# Nanobody design against a homeodomain-like protein

The target was a homeodomain-like domain-containing protein from Pseudomonadota.

Target sequence: MKISLGDKDKNTLQRWLKSRAVGPKQKLRAKIILMTAEGRPTEELMSLLNVSNPTLNLWRKRYLECGITGLVKGKTRTPGIPPLPQDKIQEILTLTMTG

Starting nanobody, numbered sequentially along the chain: QVQLVESGGGLVQAGGSLRLSCAASGRTDSLSAMGWFRQAPGKEREIVGAIFFSLDFIYYADSVRGRVTISRDYAQNTVYLQMNSLKPEDTAVYYCAAKGRSSSGGIKYPDYYNYWGQGTQVTVSS

Modelled complex:
Amino acid sequence: MKISLGDKDKNTLQRWLKSRAVGPKQKLRAKIILMTAEGRPTEELMSLLNVSNPTLNLWRKRYLECGITGLVKGKTRTPGIPPLPQDKIQEILTLTMTG
Amino acid sequence: QVQLVESGGGLVQAGGSLRLSCAASGRTDSLSAMGWFRQAPGKEREIVGAIFFSLDFIYYADSVRGRVTISRDYAQNTVYLQMNSLKPEDTAVYYCAAKGRSSSGGIKYPDYYNYWGQGTQVTVSS
């Protein structure tokens, strides 16, 4: 399986892998998406990441449906709050980082 | 430039079936996904379902799961929405949407899509 992964999302996922603030579960999800985008065989991902095929498919599905926000804490949003569009999430992050 | 034209809308009795078509024209080789949305009077536009062209992945909203099927005719650059067991609550304007070669996930959200059709009315009478 191969996912088309854009520069914005790719850079975000790569930053997660290097961040001390990002937990191991979220980093695992980033690895799943990044390696899937490289076109690596599913069996290779299962072996290298020590995960089941259902786990790979779960996180791939969440990314396809919800984008980056689908990879955070196993939820797409806080209960009772509508999910933010991906473009709006990027706008908020950009404003926060620039100032 | 991609243009989307919906067809197949109309009046149908509850329990009936209807097949919507979305014909894409222009630079359709650049499309990565297409989806169907609907908007009832006084409500927000909501996803019905969507398909990634390069994957065997189709998303269906829970409100229609089991009652709709999305299919694609590659030769005609057309995506279909087969709707069965229609209910009055399915009454809405149905929109086709398409995504160009953008590299983000988020297929269930309207902001994901670059191109929109003008919509086709579906009315389900009791």

All structures and effects were computed by a predictive model, and none was confirmed by experiment.

## 1. Phe52→Thr and Gly105→Leu

In the starting nanobody, which served as the first template, Phe52 of CDR2 rested against target Leu64, and Gly105 of CDR3 grazed target Tyr63, Leu64 and Gly67. With both substituted, predicted affinity was lower, and the template was kept. The model found no reliable binding pose. Lost aromatic packing or crowding by the leucine could have been responsible.

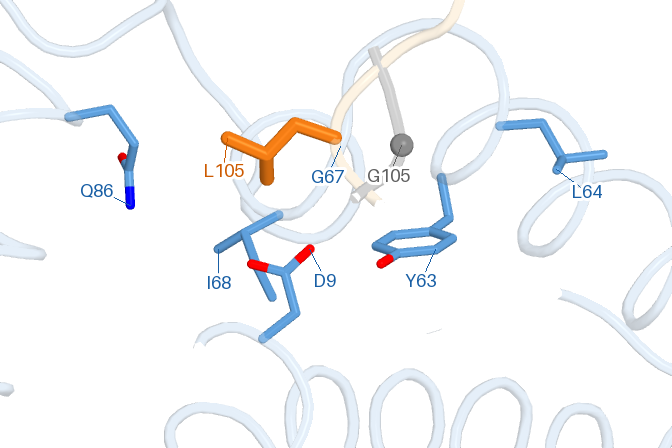
Gly105→Leu, with the old residue in gray, the new side chain in orange and target residues, including Tyr63, Leu64 and Gly67, in blue. The close-ups each come from a single predicted structure, whose polar contacts are dashed; only those that persist from model to model count as bonds in the text.

## 2. Phe57→Val and Gly106→Ser

The ring of CDR2 Phe57 lay against target Lys61, Leu64 and Glu65, while CDR3 Gly106 shared a backbone hydrogen bond with target Leu64. This candidate came out behind in the prediction and was dropped. It could not be placed with confidence, perhaps because valine covers less surface or because serine restricts the loop.

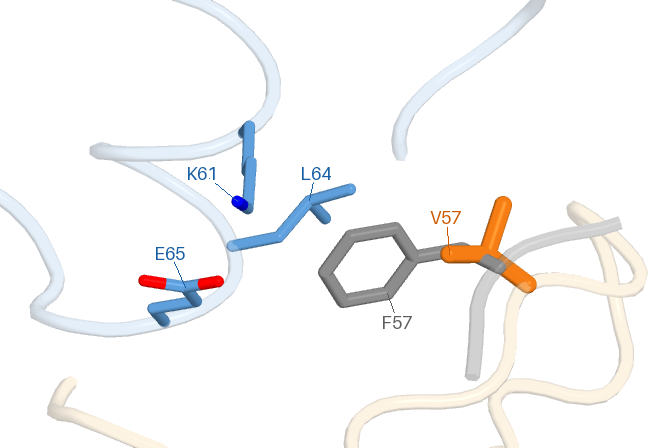
Phe57→Val, overlaid on the template's pose beside target Lys61, Leu64 and Glu65.

## 3. Ser104→Gly

Ser104 in CDR3 only brushed target Tyr63. Glycine was predicted to be beneficial, and the candidate became the template. The pose shifted, bringing the glycine into light contact with target Ser4, Leu5, Gly6, Asp9 and Tyr63. A more flexible backbone with no side chain probably let the loop settle nearer the target's N-terminal segment.

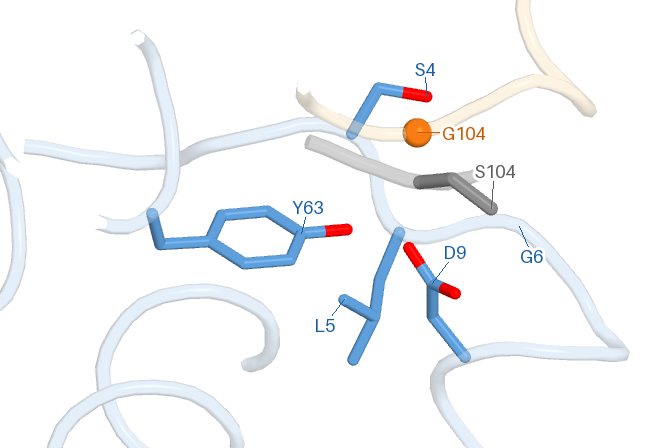
Ser104→Gly near target Ser4, Leu5, Gly6, Asp9 and Tyr63, with the earlier binder overlaid on the new pose.

## 4. Lys108→Arg

CDR3 Lys108 leaned on target Glu65, and their backbones were hydrogen-bonded. The arginine candidate was less likely to bind, by the model, so lysine stayed. Arginine kept both interactions and the positive charge, leaving the difference unexplained by the contacts.

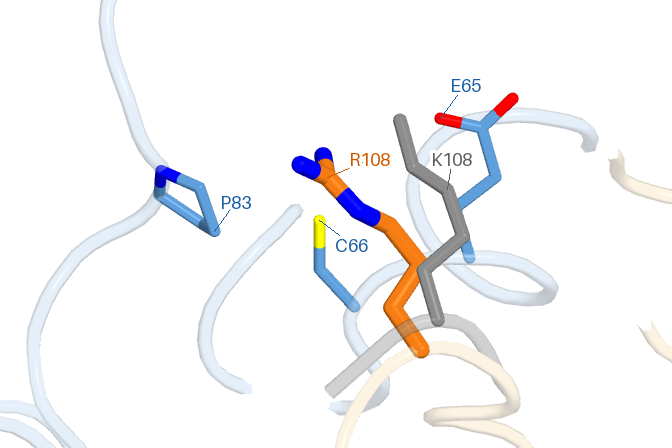
Lys108→Arg beside target Glu65, Cys66 and Pro83.

## 5. Arg101→Tyr and Tyr109→Gly

Within CDR3, Arg101 had a marginal contact with target Ser4, and Tyr109 sat against target Cys66. Predicted affinity was far lower for the pair, and neither was kept. No dependable pose emerged. Removing the ring from position 109 was a plausible cause, although its effect could not be separated from the change at 101.

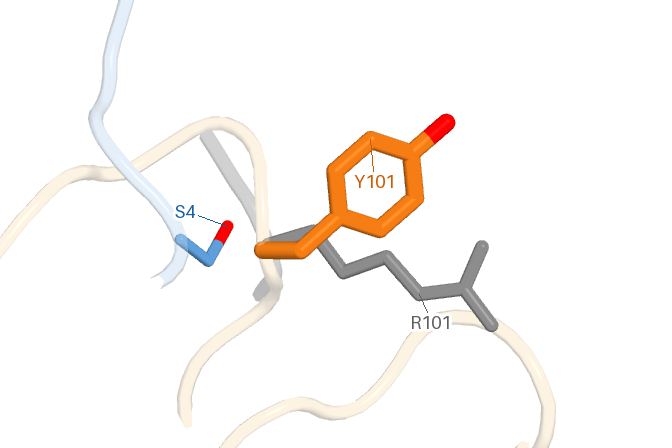
Arg101→Tyr, overlaid on the template's pose near target Ser4.

## 6. Gly106→Asp

In this template, binder Gly106 formed backbone hydrogen bonds with target Tyr63 and Leu64. Aspartate alone was predicted to be strongly deleterious and was discarded. The model could not settle on a complex. Such close backbone pairing probably left little room for a side chain, or required a conformation that glycine adopts most easily.

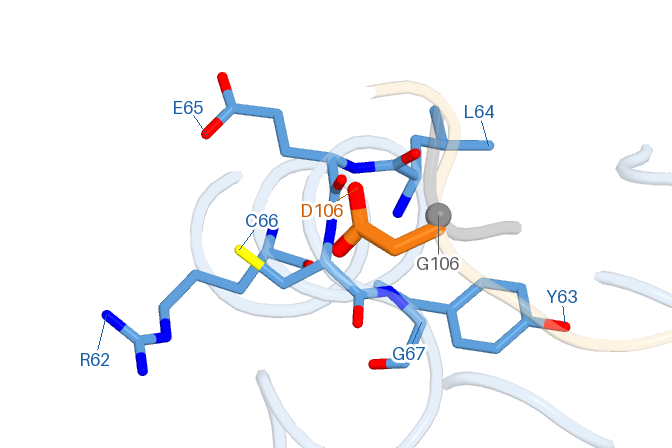
Gly106→Asp, overlaid on the template's pose along target Arg62 to Gly67.

## 7. Phe52→Val and Ser54→Asp

In CDR2, Phe52 packed against target Leu64, and Ser54 skimmed target Lys2. The candidate came out ahead in the prediction, and both substitutions were carried forward. Neither new residue held a consistent contact with the target, so direct interactions did not explain the gain. Longer-range attraction between the aspartate and target Lys2 was one possibility.

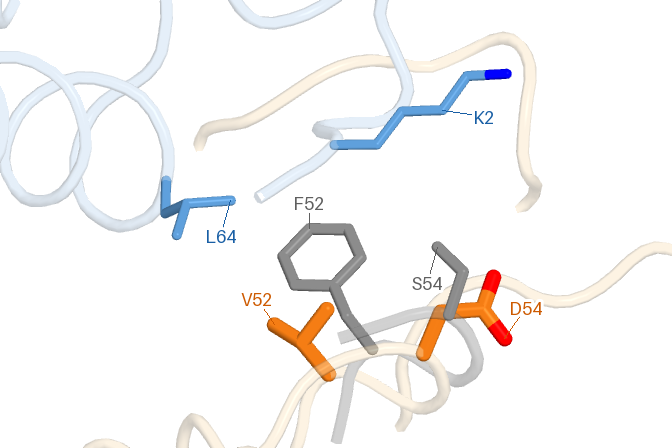
Phe52→Val and Ser54→Asp with target Lys2 and Leu64.

## 8. Phe57→Val and Tyr109→Trp

Two binder aromatics changed together: Phe57, which covered target Lys61, Leu64 and Glu65, and Tyr109, which met target Cys66. The combination was expected to hurt greatly, and the template stood. There was no trustworthy pose. Valine may have been too small for its site, or tryptophan too large for the other.

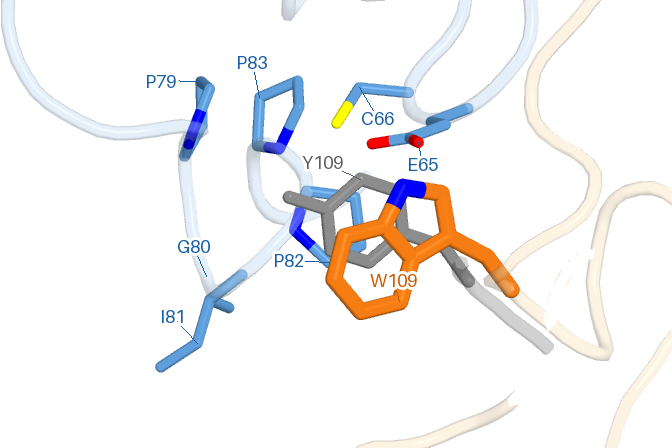
Tyr109→Trp near target Glu65, Cys66 and Pro79 to Pro83.

## 9. Gly104→Ser and Tyr109→Asp

Binder Gly104 lightly touched target Ser4, Gly6, Asp9 and Tyr63, while Tyr109 rested on target Cys66. By the model, this candidate was much less likely to bind, and it was set aside. In a shifted pose, the serine met target Lys8, the aspartate had no lasting contact, and binder Gly105 lost its backbone hydrogen bond to target Tyr63. Either substitution could have unseated CDR3.

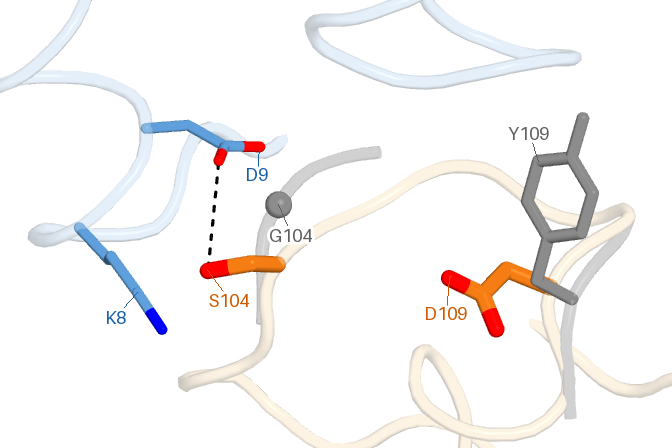
Gly104→Ser and Tyr109→Asp with target Lys8 and Asp9, the earlier binder overlaid on the new pose.

## 10. Gly105→Val and Pro110→Ile

The backbone of binder Gly105 was hydrogen-bonded to target Tyr63, whereas Pro110, further along CDR3, had no regular target partner. The pair fell far behind in the prediction and was not adopted. Its placement was uncertain. A branched valine may have crowded the interface, and losing proline may have loosened the loop.

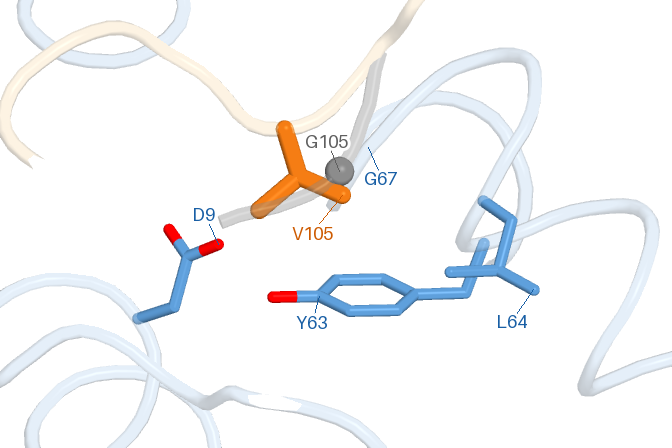
Gly105→Val among target Asp9, Tyr63, Leu64 and Gly67.

## 11. Gly105→Leu

This candidate changed only binder Gly105, the hydrogen-bond partner of target Tyr63. Predicted affinity was much lower, and glycine was retained. The model gave no convincing pose. Leucine here was thus enough to disrupt this template's modelled complex, probably through lack of space.

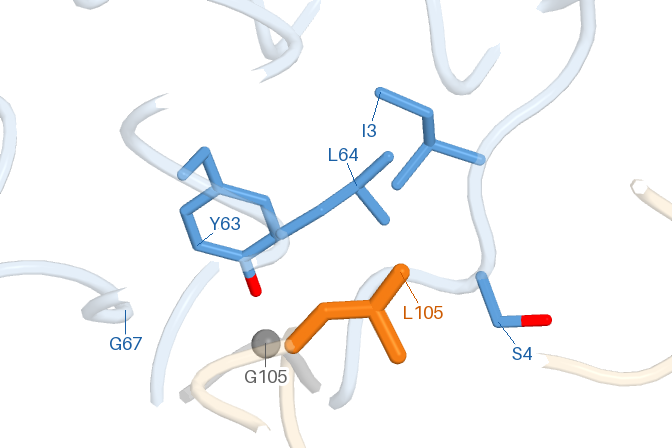
Gly105→Leu, overlaid on the template's pose near target Ile3, Ser4, Tyr63, Leu64 and Gly67.

## 12. Arg101→Lys and Tyr112→Arg

Both CDR3 residues made only faint contacts, Arg101 with target Ser4 and Tyr112 with target Pro83 and Leu84. Together the substitutions gave higher predicted affinity and entered the template. The lysine grazed target Ser4 and Gly6, and the new arginine formed a salt bridge with target Asp9. That charge pairing may have supplied the gain, though it was not tested alone.

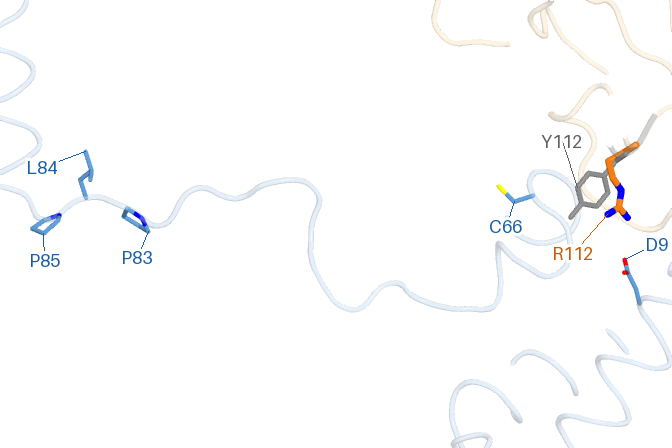
Tyr112→Arg with target Asp9, Cys66 and Pro83 to Pro85.

## 13. Phe57→Lys and Ile107→Leu

Binder Phe57 lay across target Lys61, Leu64 and Glu65, and CDR3 Ile107 paired its backbone with those of target Leu64 and Glu65. The candidate was far less likely to bind, by the model, and was dropped. Leucine preserved the backbone bonds and packed against target Leu64, but the new lysine scarcely reached that residue. Loss of the ring's broad contact seemed the likelier cause.

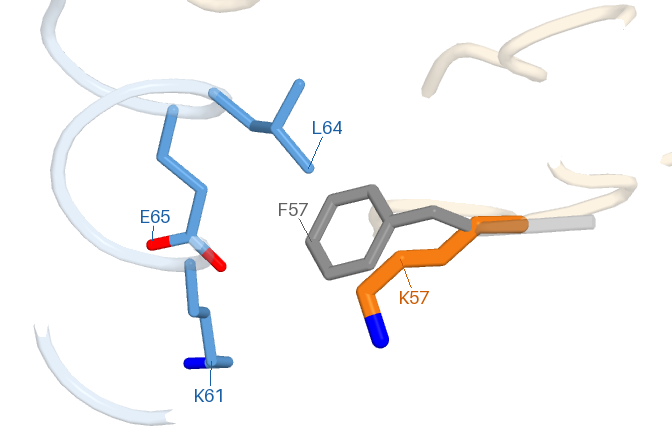
Phe57→Lys beside target Lys61, Leu64 and Glu65.

## 14. Phe57→Lys and Lys101→Arg

Here the substitution of binder Phe57, seated on target Lys61, Leu64 and Glu65, accompanied a reversion of Lys101, which brushed target Ser4 and Gly6. Predicted to be highly deleterious, the pair was not kept. Lysine at 57 only grazed target Met1, while the arginine lightly touched target Ser4, Leu5 and Gly6. The missing ring was again suspect, as was repulsion from target Lys61.

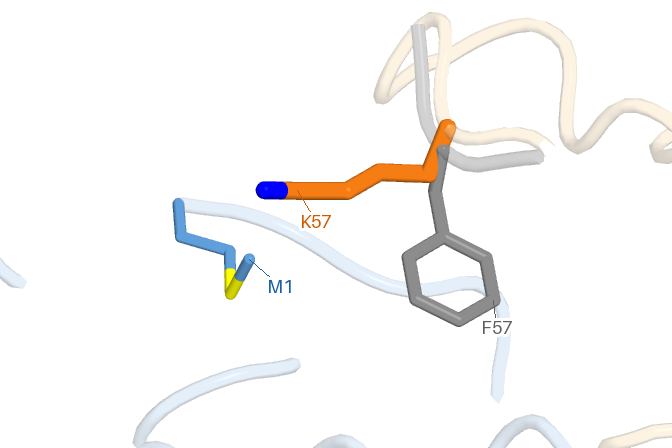
Phe57→Lys near target Met1, with the earlier binder overlaid on the new pose.

## 15. Leu55→Ala

Leu55 in CDR2 pressed against target Met1, Ile3 and Leu64. Trimming it to alanine was expected to help, and this candidate became the template. Alanine kept only the Met1 contact, but binder Val52 now packed against target Leu64. The smaller side chain may have let CDR2 seat more comfortably on this hydrophobic patch.

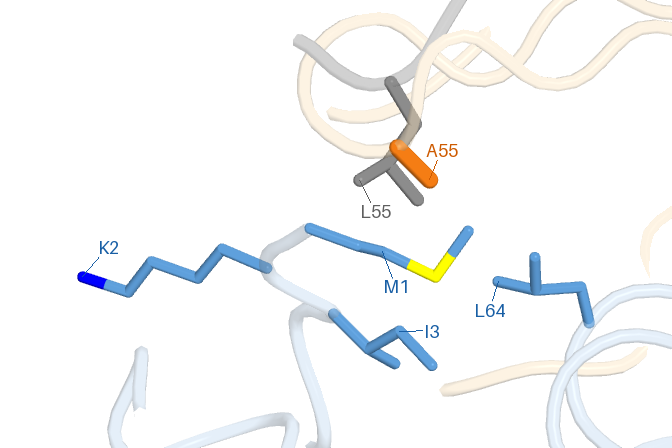
Leu55→Ala with target Met1, Lys2, Ile3 and Leu64.

## 16. Phe57→Tyr and Gly105→Leu

Binder Phe57 still covered target Lys61, Leu64 and Glu65, and the Gly105 backbone bonded to target Tyr63. Predicted affinity was lower, so the template was unchanged. Tyrosine retained the packing and added a hydrogen bond to target Glu65. Leucine kept the backbone bond and nestled against target Ile3, Tyr63 and Leu64, perhaps using room freed at binder position 55. However, binder Gly106 lost its backbone bond with target Tyr63, suggesting that the bulk still displaced the loop.

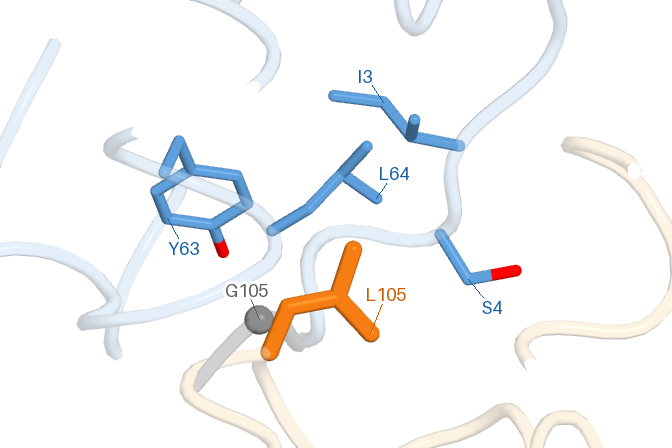
Gly105→Leu among target Ile3, Ser4, Tyr63 and Leu64, with the earlier binder overlaid on the new pose.

## 17. Phe57→Tyr

This substitution simply added a hydroxyl to the binder ring lying on target Lys61, Leu64 and Glu65. It was predicted to be about neutral, and phenylalanine stayed. Tyrosine kept those contacts and hydrogen-bonded to target Glu65, while binder Val52 lost its packing against target Leu64, possibly offsetting the new bond. This pointed to leucine as the liability in candidate 16.

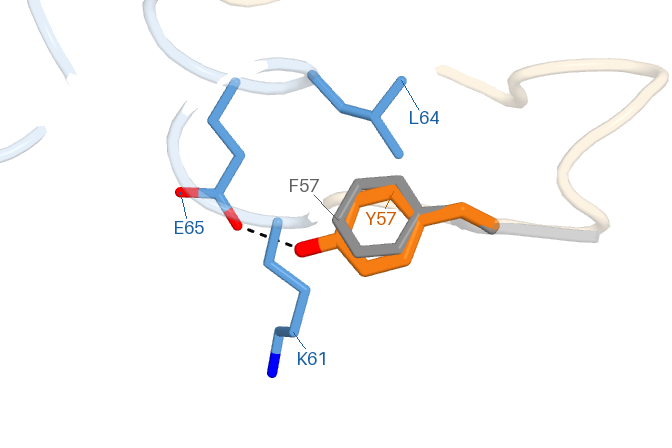
Phe57→Tyr beside target Lys61, Leu64 and Glu65, with the earlier binder overlaid on the new pose.

## 18. Ser32→Asn and Gly105→Leu

Ser32 in CDR1 just reached target Ser4, and binder Gly105 held its backbone bond to target Tyr63. The prediction put this candidate behind the template, which was kept. Asparagine made the same faint contact as serine. Leucine kept the backbone bond and packed against target Ile3, Tyr63 and Leu64, but binder Gly106 again lost its bond with target Tyr63. Extra hydrophobic contact apparently did not repay the disturbed backbone pairing.

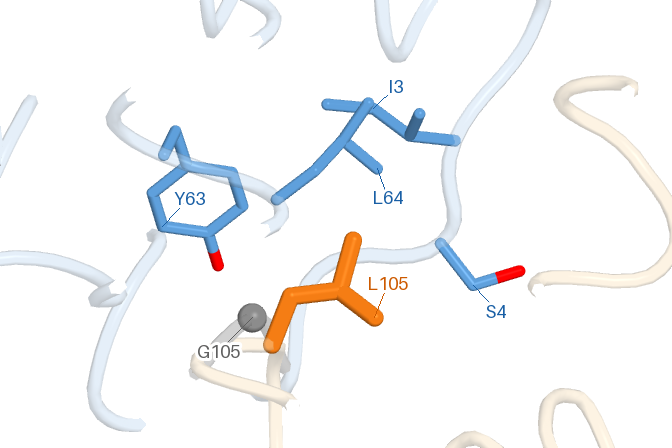
Gly105→Leu near target Ile3, Ser4, Tyr63 and Leu64, with the earlier binder overlaid on the new pose.

## The final design and what the predictions favored

Candidate 15 was the best overall, with far higher predicted affinity than the start. It carried Phe52→Val, Ser54→Asp, Leu55→Ala, Arg101→Lys, Ser104→Gly and Tyr112→Arg, and its interface was modelled with confidence.

Final sequence: QVQLVESGGGLVQAGGSLRLSCAASGRTDSLSAMGWFRQAPGKEREIVGAIVFDADFIYYADSVRGRVTISRDYAQNTVYLQMNSLKPEDTAVYYCAAKGKSSGGGIKYPDRYNYWGQGTQVTVSS

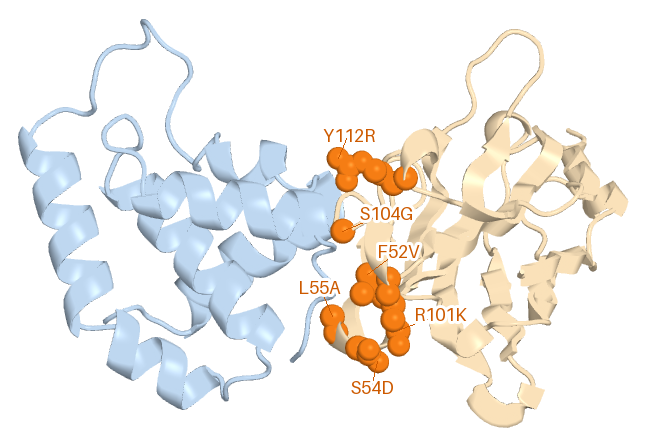
The final complex, with the target in pale blue, the binder in pale orange and side chains that differ from the start as orange spheres.

The predictions favored a CDR3 that gripped the target through its backbone. Binder Gly105, Gly106, Ile107 and Lys108 hydrogen-bonded along target Tyr63 to Glu65, at the end of a helix, and binder Gly104 bonded to target Leu5. Glycine was preferred at 104 to 106, probably because it allowed this close approach.

Binder aromatics flanked that grip: Phe57 on target Lys61, Leu64 and Glu65, Tyr59 on target Glu65, and Tyr109 on target Cys66. Tyrosine served about equally well at 57. Small hydrophobic side chains sufficed at binder positions 52 and 55, against target Leu64 and Met1 respectively. Binder Lys101, resting on target Ser4, was favored together with Arg112, although the salt bridge to target Asp9 was not among the final design's main contacts.

The predictions argued against bulk at binder position 105, aspartate at 106 and arginine at 108. They also disfavored every candidate that removed the ring at 57 or replaced Tyr109, though those substitutions were only ever tested alongside another.